Computed replacements in an antibody Fv against a bacterial DNA-binding protein

The target is a DNA-binding protein from bacteria, possibly one domain of it: MDAKLKIEPRLFSVKELARYMSLSVSSVYAMVEKKQIPFKRFGKKTIRFDRKEIDAWIDGHYNKSYGVG
The starting antibody Fv, numbered sequentially along each chain: VH: QVQLVQSGAEVKETGESLNISCKVSGNISTNINLSWVRQMPGNGLEWMGRINIGASGTNYRPSFQGHVTISADKSTSTAYLQWRSLKASDTAMYYCARIELIYSERISLQVDLDIWGQGTMVTVSS VL: EIVMTQSPLTLPVTPGAPASISCRSSQSLLDDYGYNELDWYLQKPGQSPQLLIYLGSNRASGVPDRFSGSGSGTDFTLKISRVEAEDVGVYYCMQTSDDFDFGQGTRLEIK

Predicted structure:
């Protein structure tokens, strides 16, 4: 019997980040292409996301003072 | 203990707007993913879309895209399902459910609907 | 979208007898790590659905061991070794590979 083991990954794949944030995979790729989200590139094709950086980015995005001139 | 508490039953007419809610209560983490699920009378379950309350990311089943709006208020840990103009075919029970991310020794790929709200019955007369 | 097909749609069972429910997906639910991205849910009369089985074969917390899930790829089975009165309800498989799609449900009834 396999027990669920809550080991939080350090790096997310694109699919895992999409699940983590409730986004489509295409939306995640678009954000990477536009450099709007922190990511790590390994070689030419491999994109990964550090969980702590993503959580900090989410927090900073919501804490950003918008429109304050 | 985490619970999902939904707003009360609604009786509406076609063309009216509606906003129903799903509040996350209990020991709340900062990253909460919820789904909305429709169950038409006498029928099975149908996934409508999902939202991350913290990041406000959304993803819809294509047949519901543009028909409903899923939104959230992070400060109250509440998700919403909204219609601008109800149709008689919108008569259904609507559930919210928490999407649990389950991690293994490998990178997590699993999502489940582990906690469900009590449901909101919406009746739309023509 | 992945089409999920359950059979039978109605399953009358004598108390104490075994029950078996089939679920077939229109494409493989195996992920890159060899896990089957398939859940089973039970909706008892008048209640919200509840998770029974995840990743094809793992029982959720509190689910009795008379429930077991098996299968791989496109063909999955939920078995109840000995049906009890509290098992009455509608059983749904749900794929989790590409968002979510439910099967049409199997109503388990006591005859």
């Amino acid at each position: 019997m396999d027990a669920k083991l809550k080991i939080e990954p350090r790096l997310f794949s694109v699919k895992e980040l999409a699940r983590y944030m409730s986004l489509s995979v295409s939306s995640v790729y678009a954000m990477v292409e536009k450099k709007q989200i922190p990511f790590k590139r390994f070689g030419k094709k491999t994109i990964r996301f550090d969980r702590k950086e993503i959580d900090a980015w989410i927090d900073g995005h919501y804490n950003k003072s918008y429109g304050v001139g | 203990q985490v619970q999902l508490v939904q707003s009360g039953a609604e009786v509406k007419e076609t063309g009216e707007s509606l906003n129903i809610s799903c509040k996350v209560s209990g020991n709340i983490s900062t990253n909460i993913n919820l789904s909305w699920v429709r169950q038409m009378p006498g029928n099975g379950l149908e996934w409508m879309g999902r939202i991350n309350i913290g990041a406000s990311g959304t993803n819809y089943r294509p047949s519901f895209q543009g028909h409903v709006t899923i939104s959230a208020d992070k400060s109250t840990s509440t998700a919403y399902l909204q219609w601008r103009s109800l149709k008689a075919s919108d008569t259904a029970m609507y559930y919210c459910a928490r999407i649990e991310l389950i991690y293994s020794e490998r990178i997590s790929l699993q999502v489940d609907l582990d906690i469900w709200g009590q449901g909101t019955m919406v009746t739309v007369s023509s | 979208e992945i089409v999920m097909t359950q059979s039978p749609l109605t399953l009358p069972v004598t108390p104490g007898a075994p029950a078996s429910i089939s679920c077939r997906s229109s494409q493989s639910l195996l992920d890159d790590y060899g896990y089957n991205e398939l859940d089973w849910y039970l909706q008892k009369p008048g209640q919200s659905p509840q998770l029974l089985i995840y990743l094809g074969s793992n029982r959720a917390s509190g689910v009795p061991d008379r429930f077991s899930g098996s299968g791989s790829g496109t063909d999955f089975t939920l078995k109840i070794s000995r049906v009890e009165a509290e098992d009455v309800g509608v059983y749904y498989c749900m794929q989790t590979s590409d968002d979510f799609d439910f099967g049409q449900g199997t109503r388990l009834e006591i005859k």
The structures and the changes in binding reported here are a computational model's predictions; none was observed in an experiment.

1. Heavy-chain Leu109 to Arg, in CDR-H3, was the first replacement, and predicted binding was reduced relative to the template, which was kept. Leu109 had packed against the target's Glu16, and its backbone had hydrogen-bonded to the target's Arg19. The model gave no reliable placement for the Arg109 design, so its new contacts cannot be read. One possible reason is repulsion between the added positive charge and the target's Arg19.

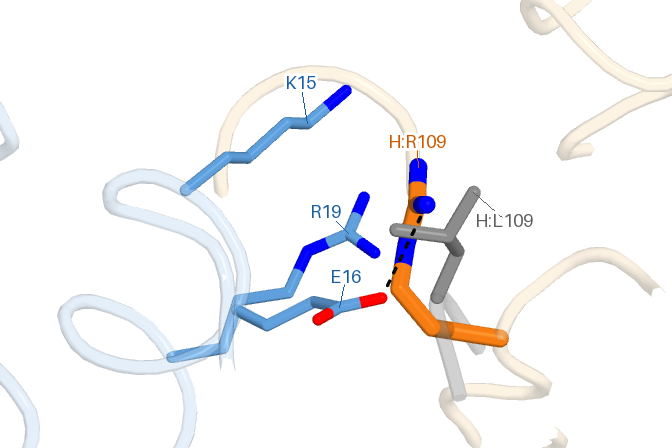
Heavy-chain Leu109 to Arg near target residues Lys15, Glu16 and Arg19, with the old side chain in gray, the new one in orange and the target's residues in blue. In every panel, a dashed line is a polar contact in that particular model; the discussion ignores those that don't recur across predictions.

2. Heavy-chain Asn31 to Lys, in CDR-H1, left predicted binding essentially unchanged, and the template was retained. Asn31 had hydrogen-bonded to the target's Tyr20 and packed against it. Lys31 turned instead to the target's second acidic site, packing on Asp55 and Ile58 and forming a salt bridge with Asp59. Heavy-chain Ser108 also gained packing on the target's Glu16. The new charge pairing probably did no more than repay the lost contacts with Tyr20.

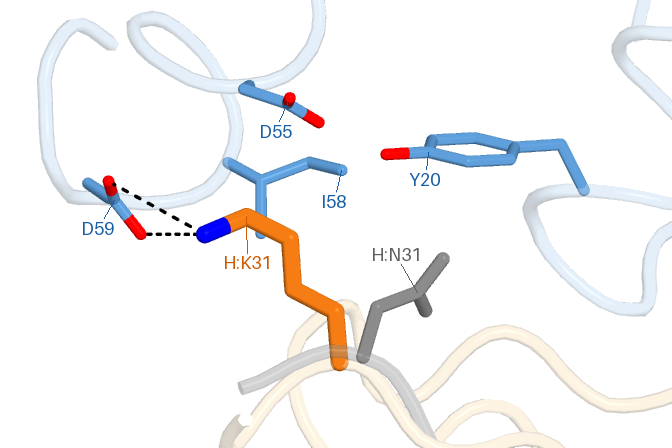
Heavy-chain Asn31 to Lys, shown with target residues Tyr20, Asp55, Ile58 and Asp59.

3. Light-chain Glu37 to His, in CDR-L1, is computed to be strongly unfavorable, and the template stood. Glu37 had formed salt bridges with the target's Lys15 and Arg19. No trustworthy pose emerged for the His37 design. Histidine lacks the negative charge that paired with these two basic residues, which may account for much of the predicted loss.

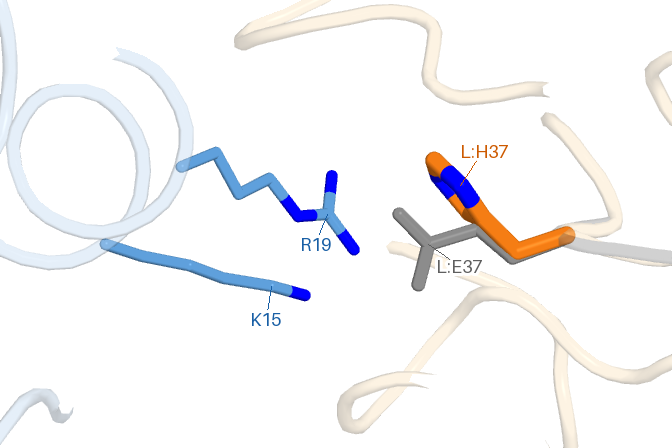
Light-chain Glu37 to His, laid onto the earlier design's pose, with target residues Lys15 and Arg19.

4. Heavy-chain Asn33 to Glu, in CDR-H1, is predicted to destabilize the complex by a large margin, so Asn33 remained in the template. The Asn33 side chain had hydrogen-bonded to the backbone of the target's Tyr20 and to the target's Ser22. With Glu33 the complex could not be placed with confidence. Glutamate is larger than asparagine and negatively charged, and this spot may not accommodate that change.

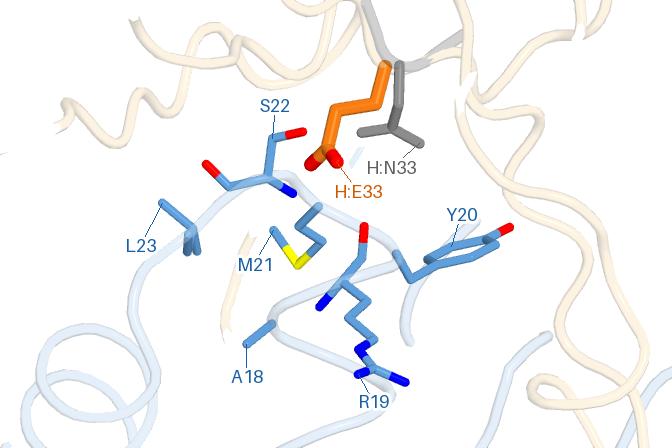
Heavy-chain Asn33 to Glu, laid onto the earlier design's pose, with target residues Tyr20, Ser22 and their neighbors.

5. Heavy-chain Val111 to Thr, in CDR-H3, gave a design that far underperforms the template in silico, and it was set aside. Val111 had packed against the target's Arg19. The Thr111 design yielded no dependable pose. Threonine is close to valine in size but more polar, so the loss of nonpolar surface is a plausible cause, though the size of the predicted penalty is not explained by the contacts.

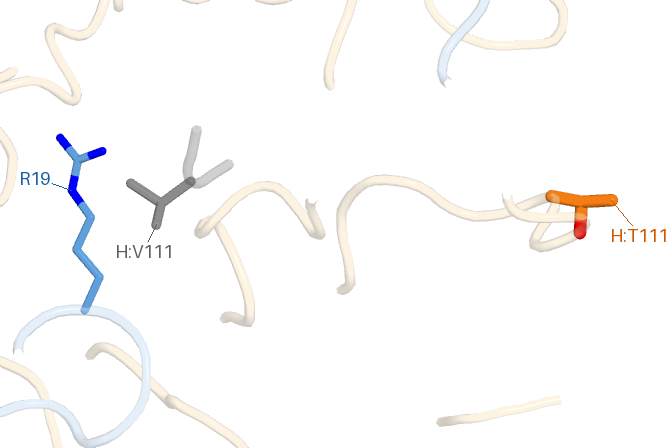
Heavy-chain Val111 to Thr, laid onto the earlier design's pose, with target residue Arg19.

6. Heavy-chain Gly54 to Tyr, in CDR-H2, improved predicted binding, and this design became the template. Gly54 had offered only a backbone hydrogen bond to the target's Tyr62. Tyr54 gave that up and made just a slight contact with the target's Ile58. These contacts do not explain the gain; they show only that a large side chain can be tolerated here.

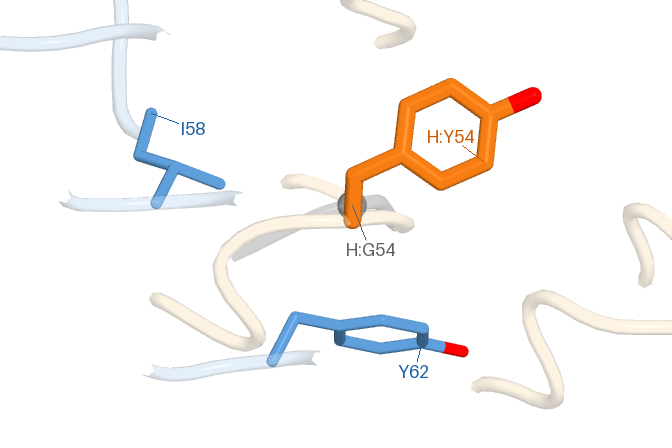
Heavy-chain Gly54 to Tyr, shown with target residues Ile58 and Tyr62.

7. Two replacements were made together, heavy-chain Gly57 to Asn in CDR-H2 and light-chain Tyr33 to Ile in CDR-L1, and the design is expected to have much reduced affinity. The template was unchanged. Gly57 had lightly touched the target's Met21, Ser22 and Leu23; Asn57 hydrogen-bonded to the backbone of Met21 and packed on Leu23. Tyr33 had grazed the target's Glu16, and Ile33 held no steady contact. Elsewhere, heavy-chain Thr58 lost its backbone hydrogen bond with Ser22, Ile107 its packing on the target's Pro9, and Leu109 its packing on the target's Phe12. The effects of the two replacements cannot be separated in this design.

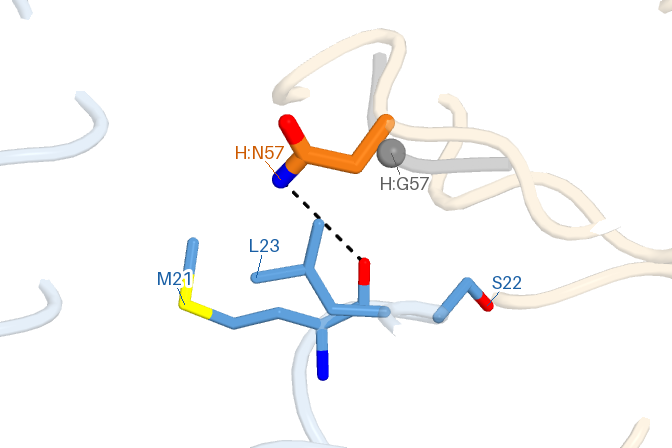
Heavy-chain Gly57 to Asn, shown with target residues Met21, Ser22 and Leu23.

8. Heavy-chain Gly57 to Ala, this time a single replacement, underperforms the template in silico and was not adopted. Ala57 packed on the target's Leu23, and heavy-chain Tyr103 gained packing on Phe12. Against that, the same three contacts of Thr58, Ile107 and Leu109 disappeared as in the preceding design. Even a methyl group at position 57 may therefore be enough to disturb the neighboring backbone pairing with Ser22.

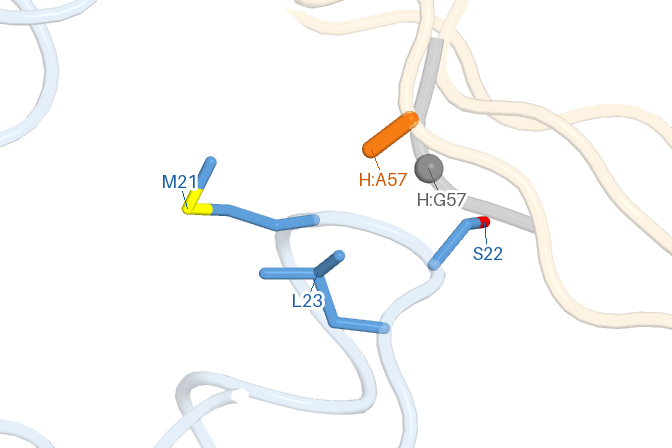
Heavy-chain Gly57 to Ala, shown with target residues Met21, Ser22 and Leu23.

9. Heavy-chain Ser104 to Thr, in CDR-H3, was combined with light-chain Ser97 to Asp, in CDR-L3. The pair outperforms the template in silico and was carried forward. Ser104 had only grazed the target's Ala3, Leu5 and Ile7, and Thr104 kept no steady contact. Ser97 had made a backbone hydrogen bond to the target's Arg19; Asp97 instead formed a salt bridge with Lys15. Heavy-chain Tyr54 also came to pack on the target's Tyr62. The new acid facing a basic residue is the likelier source of the predicted gain, but the replacements were not tested apart.

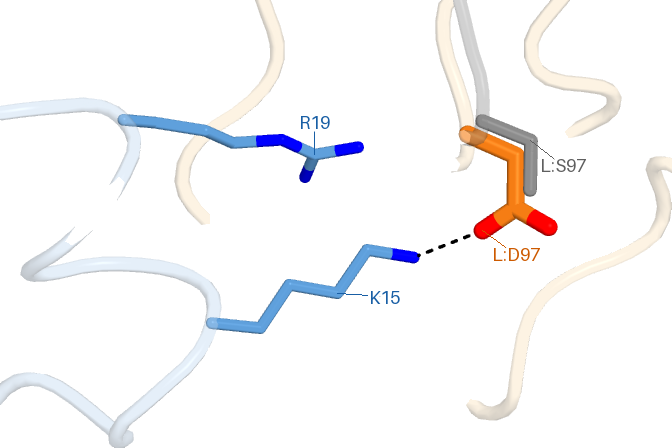
Light-chain Ser97 to Asp, shown with target residues Lys15 and Arg19.

10. Light-chain Glu37 to Ile, in CDR-L1, reduced predicted binding, and Glu37 stayed in the template. Its salt bridges with the target's Lys15 and Arg19 gave way to a faint touch on Arg19. Light-chain Asp97 partly stepped in, adding a backbone hydrogen bond and a salt bridge to Arg19. That compensation was apparently incomplete, as an uncharged side chain cannot pair with the basic residues.

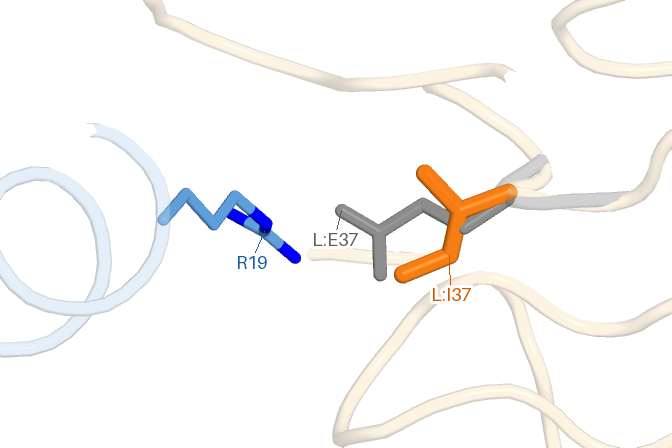
Light-chain Glu37 to Ile, with the old binder laid onto the new pose, near target residue Arg19.

11. Heavy-chain Ile99 to His, in CDR-H3, is computed to be highly unfavorable, and the template was kept. Ile99 had made only slight contact with the target's Ser22, and His99 made none that lasted. The whole pose shifted. Heavy-chain Leu101 moved its packing from the target's Tyr20 to Arg19, Tyr103 gained contacts with Glu16 and Arg51, and the packing of Tyr54 on Tyr62 and of Leu109 on Phe12 was lost. Ile99 may matter more for supporting the loop than for touching the target, since histidine is more polar.

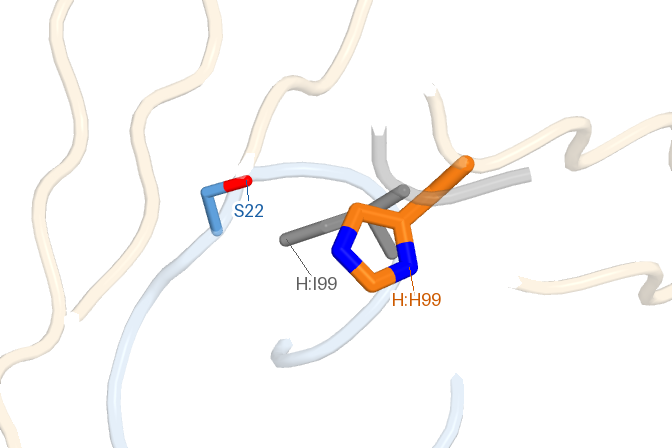
Heavy-chain Ile99 to His, shown with target residue Ser22.

12. Light-chain Glu37 to Asp, in CDR-L1, is predicted to destabilize the complex severely, and the design was dropped. Asp37 lost both salt bridges and only brushed the target's Arg19. New hydrogen bonds appeared elsewhere, from heavy-chain Arg50 to the backbone of Ala18, from light-chain Tyr33 to Glu16 and from the backbone of Asp97 to Arg19, while Tyr54 lost its packing on Tyr62. Aspartate keeps the negative charge but is shorter, so reach probably matters as well. Why it fared worse than isoleucine is not clear from the contacts.

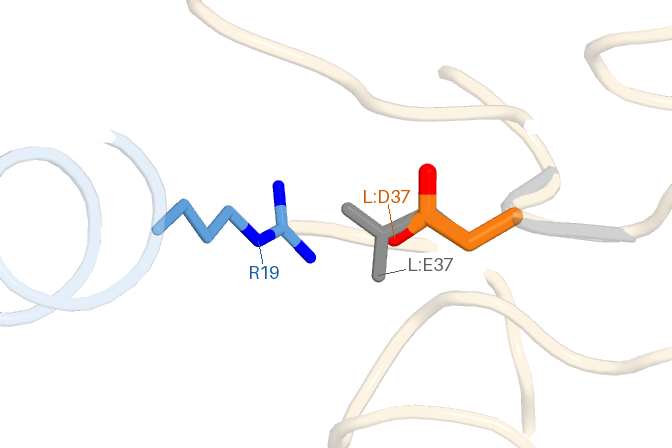
Light-chain Glu37 to Asp, with the old binder laid onto the new pose, near target residue Arg19.

13. Heavy-chain Tyr54 to Arg, in CDR-H2, is computed to be favorable, and the design became the template. Tyr54 had packed on the target's Tyr62. Arg54 formed salt bridges with Asp55 and Asp59, hydrogen-bonded to the backbone of Asp55 and packed on Asp55 and Ile58. Heavy-chain Lys74 lost its packing on Tyr62. A positive charge beside two acidic residues is a natural explanation for the predicted gain.

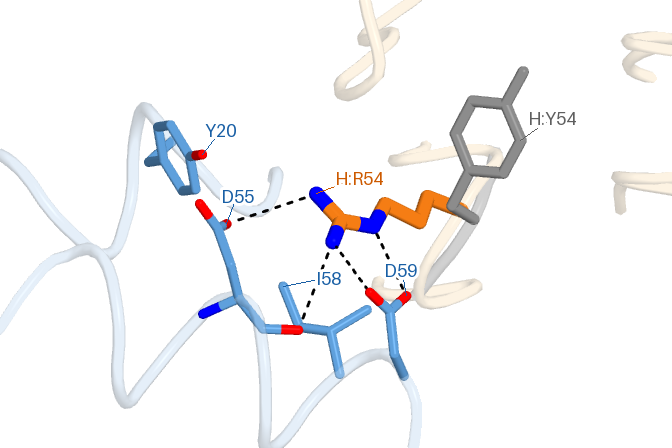
Heavy-chain Tyr54 to Arg, with the old binder laid onto the new pose, near target residues Tyr20, Asp55, Ile58 and Asp59.

14. Heavy-chain Gly57 to Lys, in CDR-H2, greatly reduced predicted binding, and the template did not change. Lys57 packed on the target's Leu23, and Tyr103 gained packing on Lys6. Thr58 again lost its backbone hydrogen bond with Ser22, and light-chain Glu37 lost its salt bridge with Lys15. As with alanine, added bulk at this glycine seems the simplest reason.

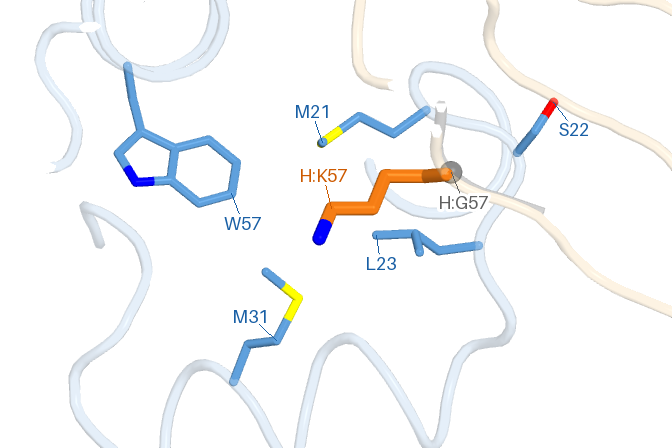
Heavy-chain Gly57 to Lys, shown with target residues including Met21, Ser22 and Leu23.

15. Heavy-chain Glu100 to Leu and Ile107 to Gly, both in CDR-H3, were introduced together, and predicted binding was about the same as the template's, which was retained. Leu100 gave up the salt bridge of Glu100 with the target's Lys4 and held no steady contact. Gly107 replaced the packing of Ile107 on Pro9 with light touches on Pro9 and Glu16. Asp97 gained a backbone hydrogen bond to Arg19, which may have offset part of the loss. The separate effects remain unknown.

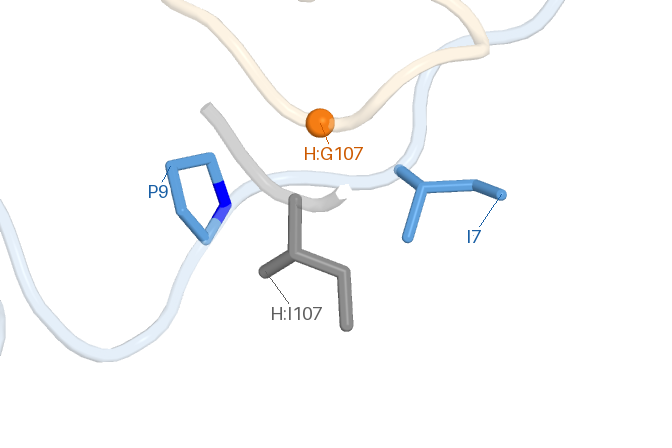
Heavy-chain Ile107 to Gly, shown with target residues Ile7 and Pro9.

16. Light-chain Tyr54 to Leu, in the framework, is expected to reduce affinity sharply, and the template was kept. Tyr54 had packed on the target's Lys4; Leu54 merely grazed Met1 and Leu5, and the pose shifted. Asp97 gained a backbone hydrogen bond to Arg19, evidently without rescuing the prediction. Leucine is smaller and lacks the aromatic ring, which may leave Lys4 poorly covered.

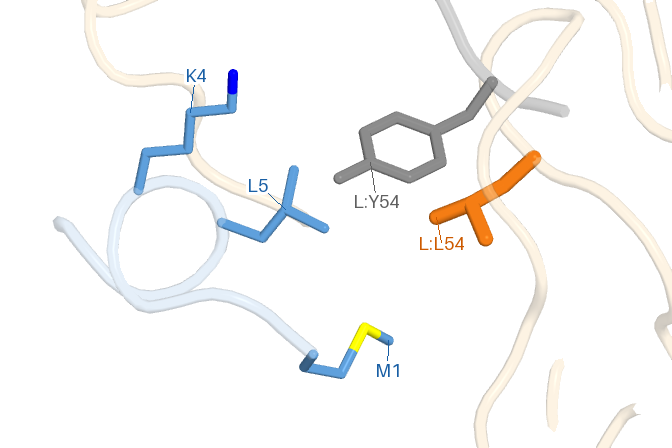
Light-chain Tyr54 to Leu, shown with target residues Met1, Lys4 and Leu5.

The best design overall was the one with heavy-chain Arg54 and Thr104 and light-chain Asp97, and its predicted binding was far better than that of the starting antibody: VH: QVQLVQSGAEVKETGESLNISCKVSGNISTNINLSWVRQMPGNGLEWMGRINIRASGTNYRPSFQGHVTISADKSTSTAYLQWRSLKASDTAMYYCARIELIYTERISLQVDLDIWGQGTMVTVSS VL: EIVMTQSPLTLPVTPGAPASISCRSSQSLLDDYGYNELDWYLQKPGQSPQLLIYLGSNRASGVPDRFSGSGSGTDFTLKISRVEAEDVGVYYCMQTDDDFDFGQGTRLEIK

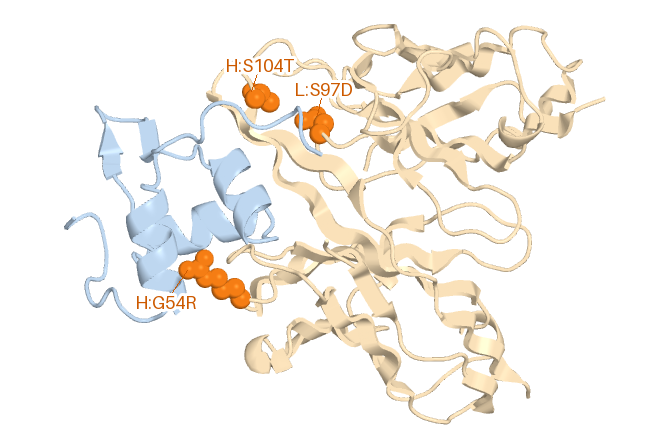
The whole final complex, with the target in pale blue, the binder in pale orange and the side chains that differ from the start as orange spheres.

The predictions favor a binder that matches charge on two faces of this target. Toward the basic residues Lys15 and Arg19, light-chain position 37 calls for glutamate: histidine, isoleucine and aspartate all lowered predicted binding. Aspartate at light-chain position 97 adds a salt bridge with Lys15, although its benefit was seen only alongside heavy-chain Ser104 to Thr. Toward the acidic residues Asp55 and Asp59, heavy-chain position 54 favors arginine over tyrosine, and tyrosine over glycine. Lysine at heavy-chain position 31 reached the same region without a net predicted gain, so a new salt bridge is worth less when it costs existing contacts.

Between these faces, small and nonpolar side chains appear to matter. Heavy-chain position 57 should remain glycine, since alanine and lysine each lowered predicted binding and asparagine did so in a paired design. Heavy-chain Asn33 suits the hydrogen bonds to Tyr20 and Ser22, and glutamate there is best avoided. Leucine at heavy-chain position 109, valine at 111 and isoleucine at 99 are favored over the single, more polar alternative tried at each. Light-chain position 54 favors tyrosine over leucine beside Lys4. The heavy-chain Glu100 salt bridge with Lys4 and the packing of Ile107 on Pro9 look less critical, but they were altered only together, so neither should be judged dispensable on its own.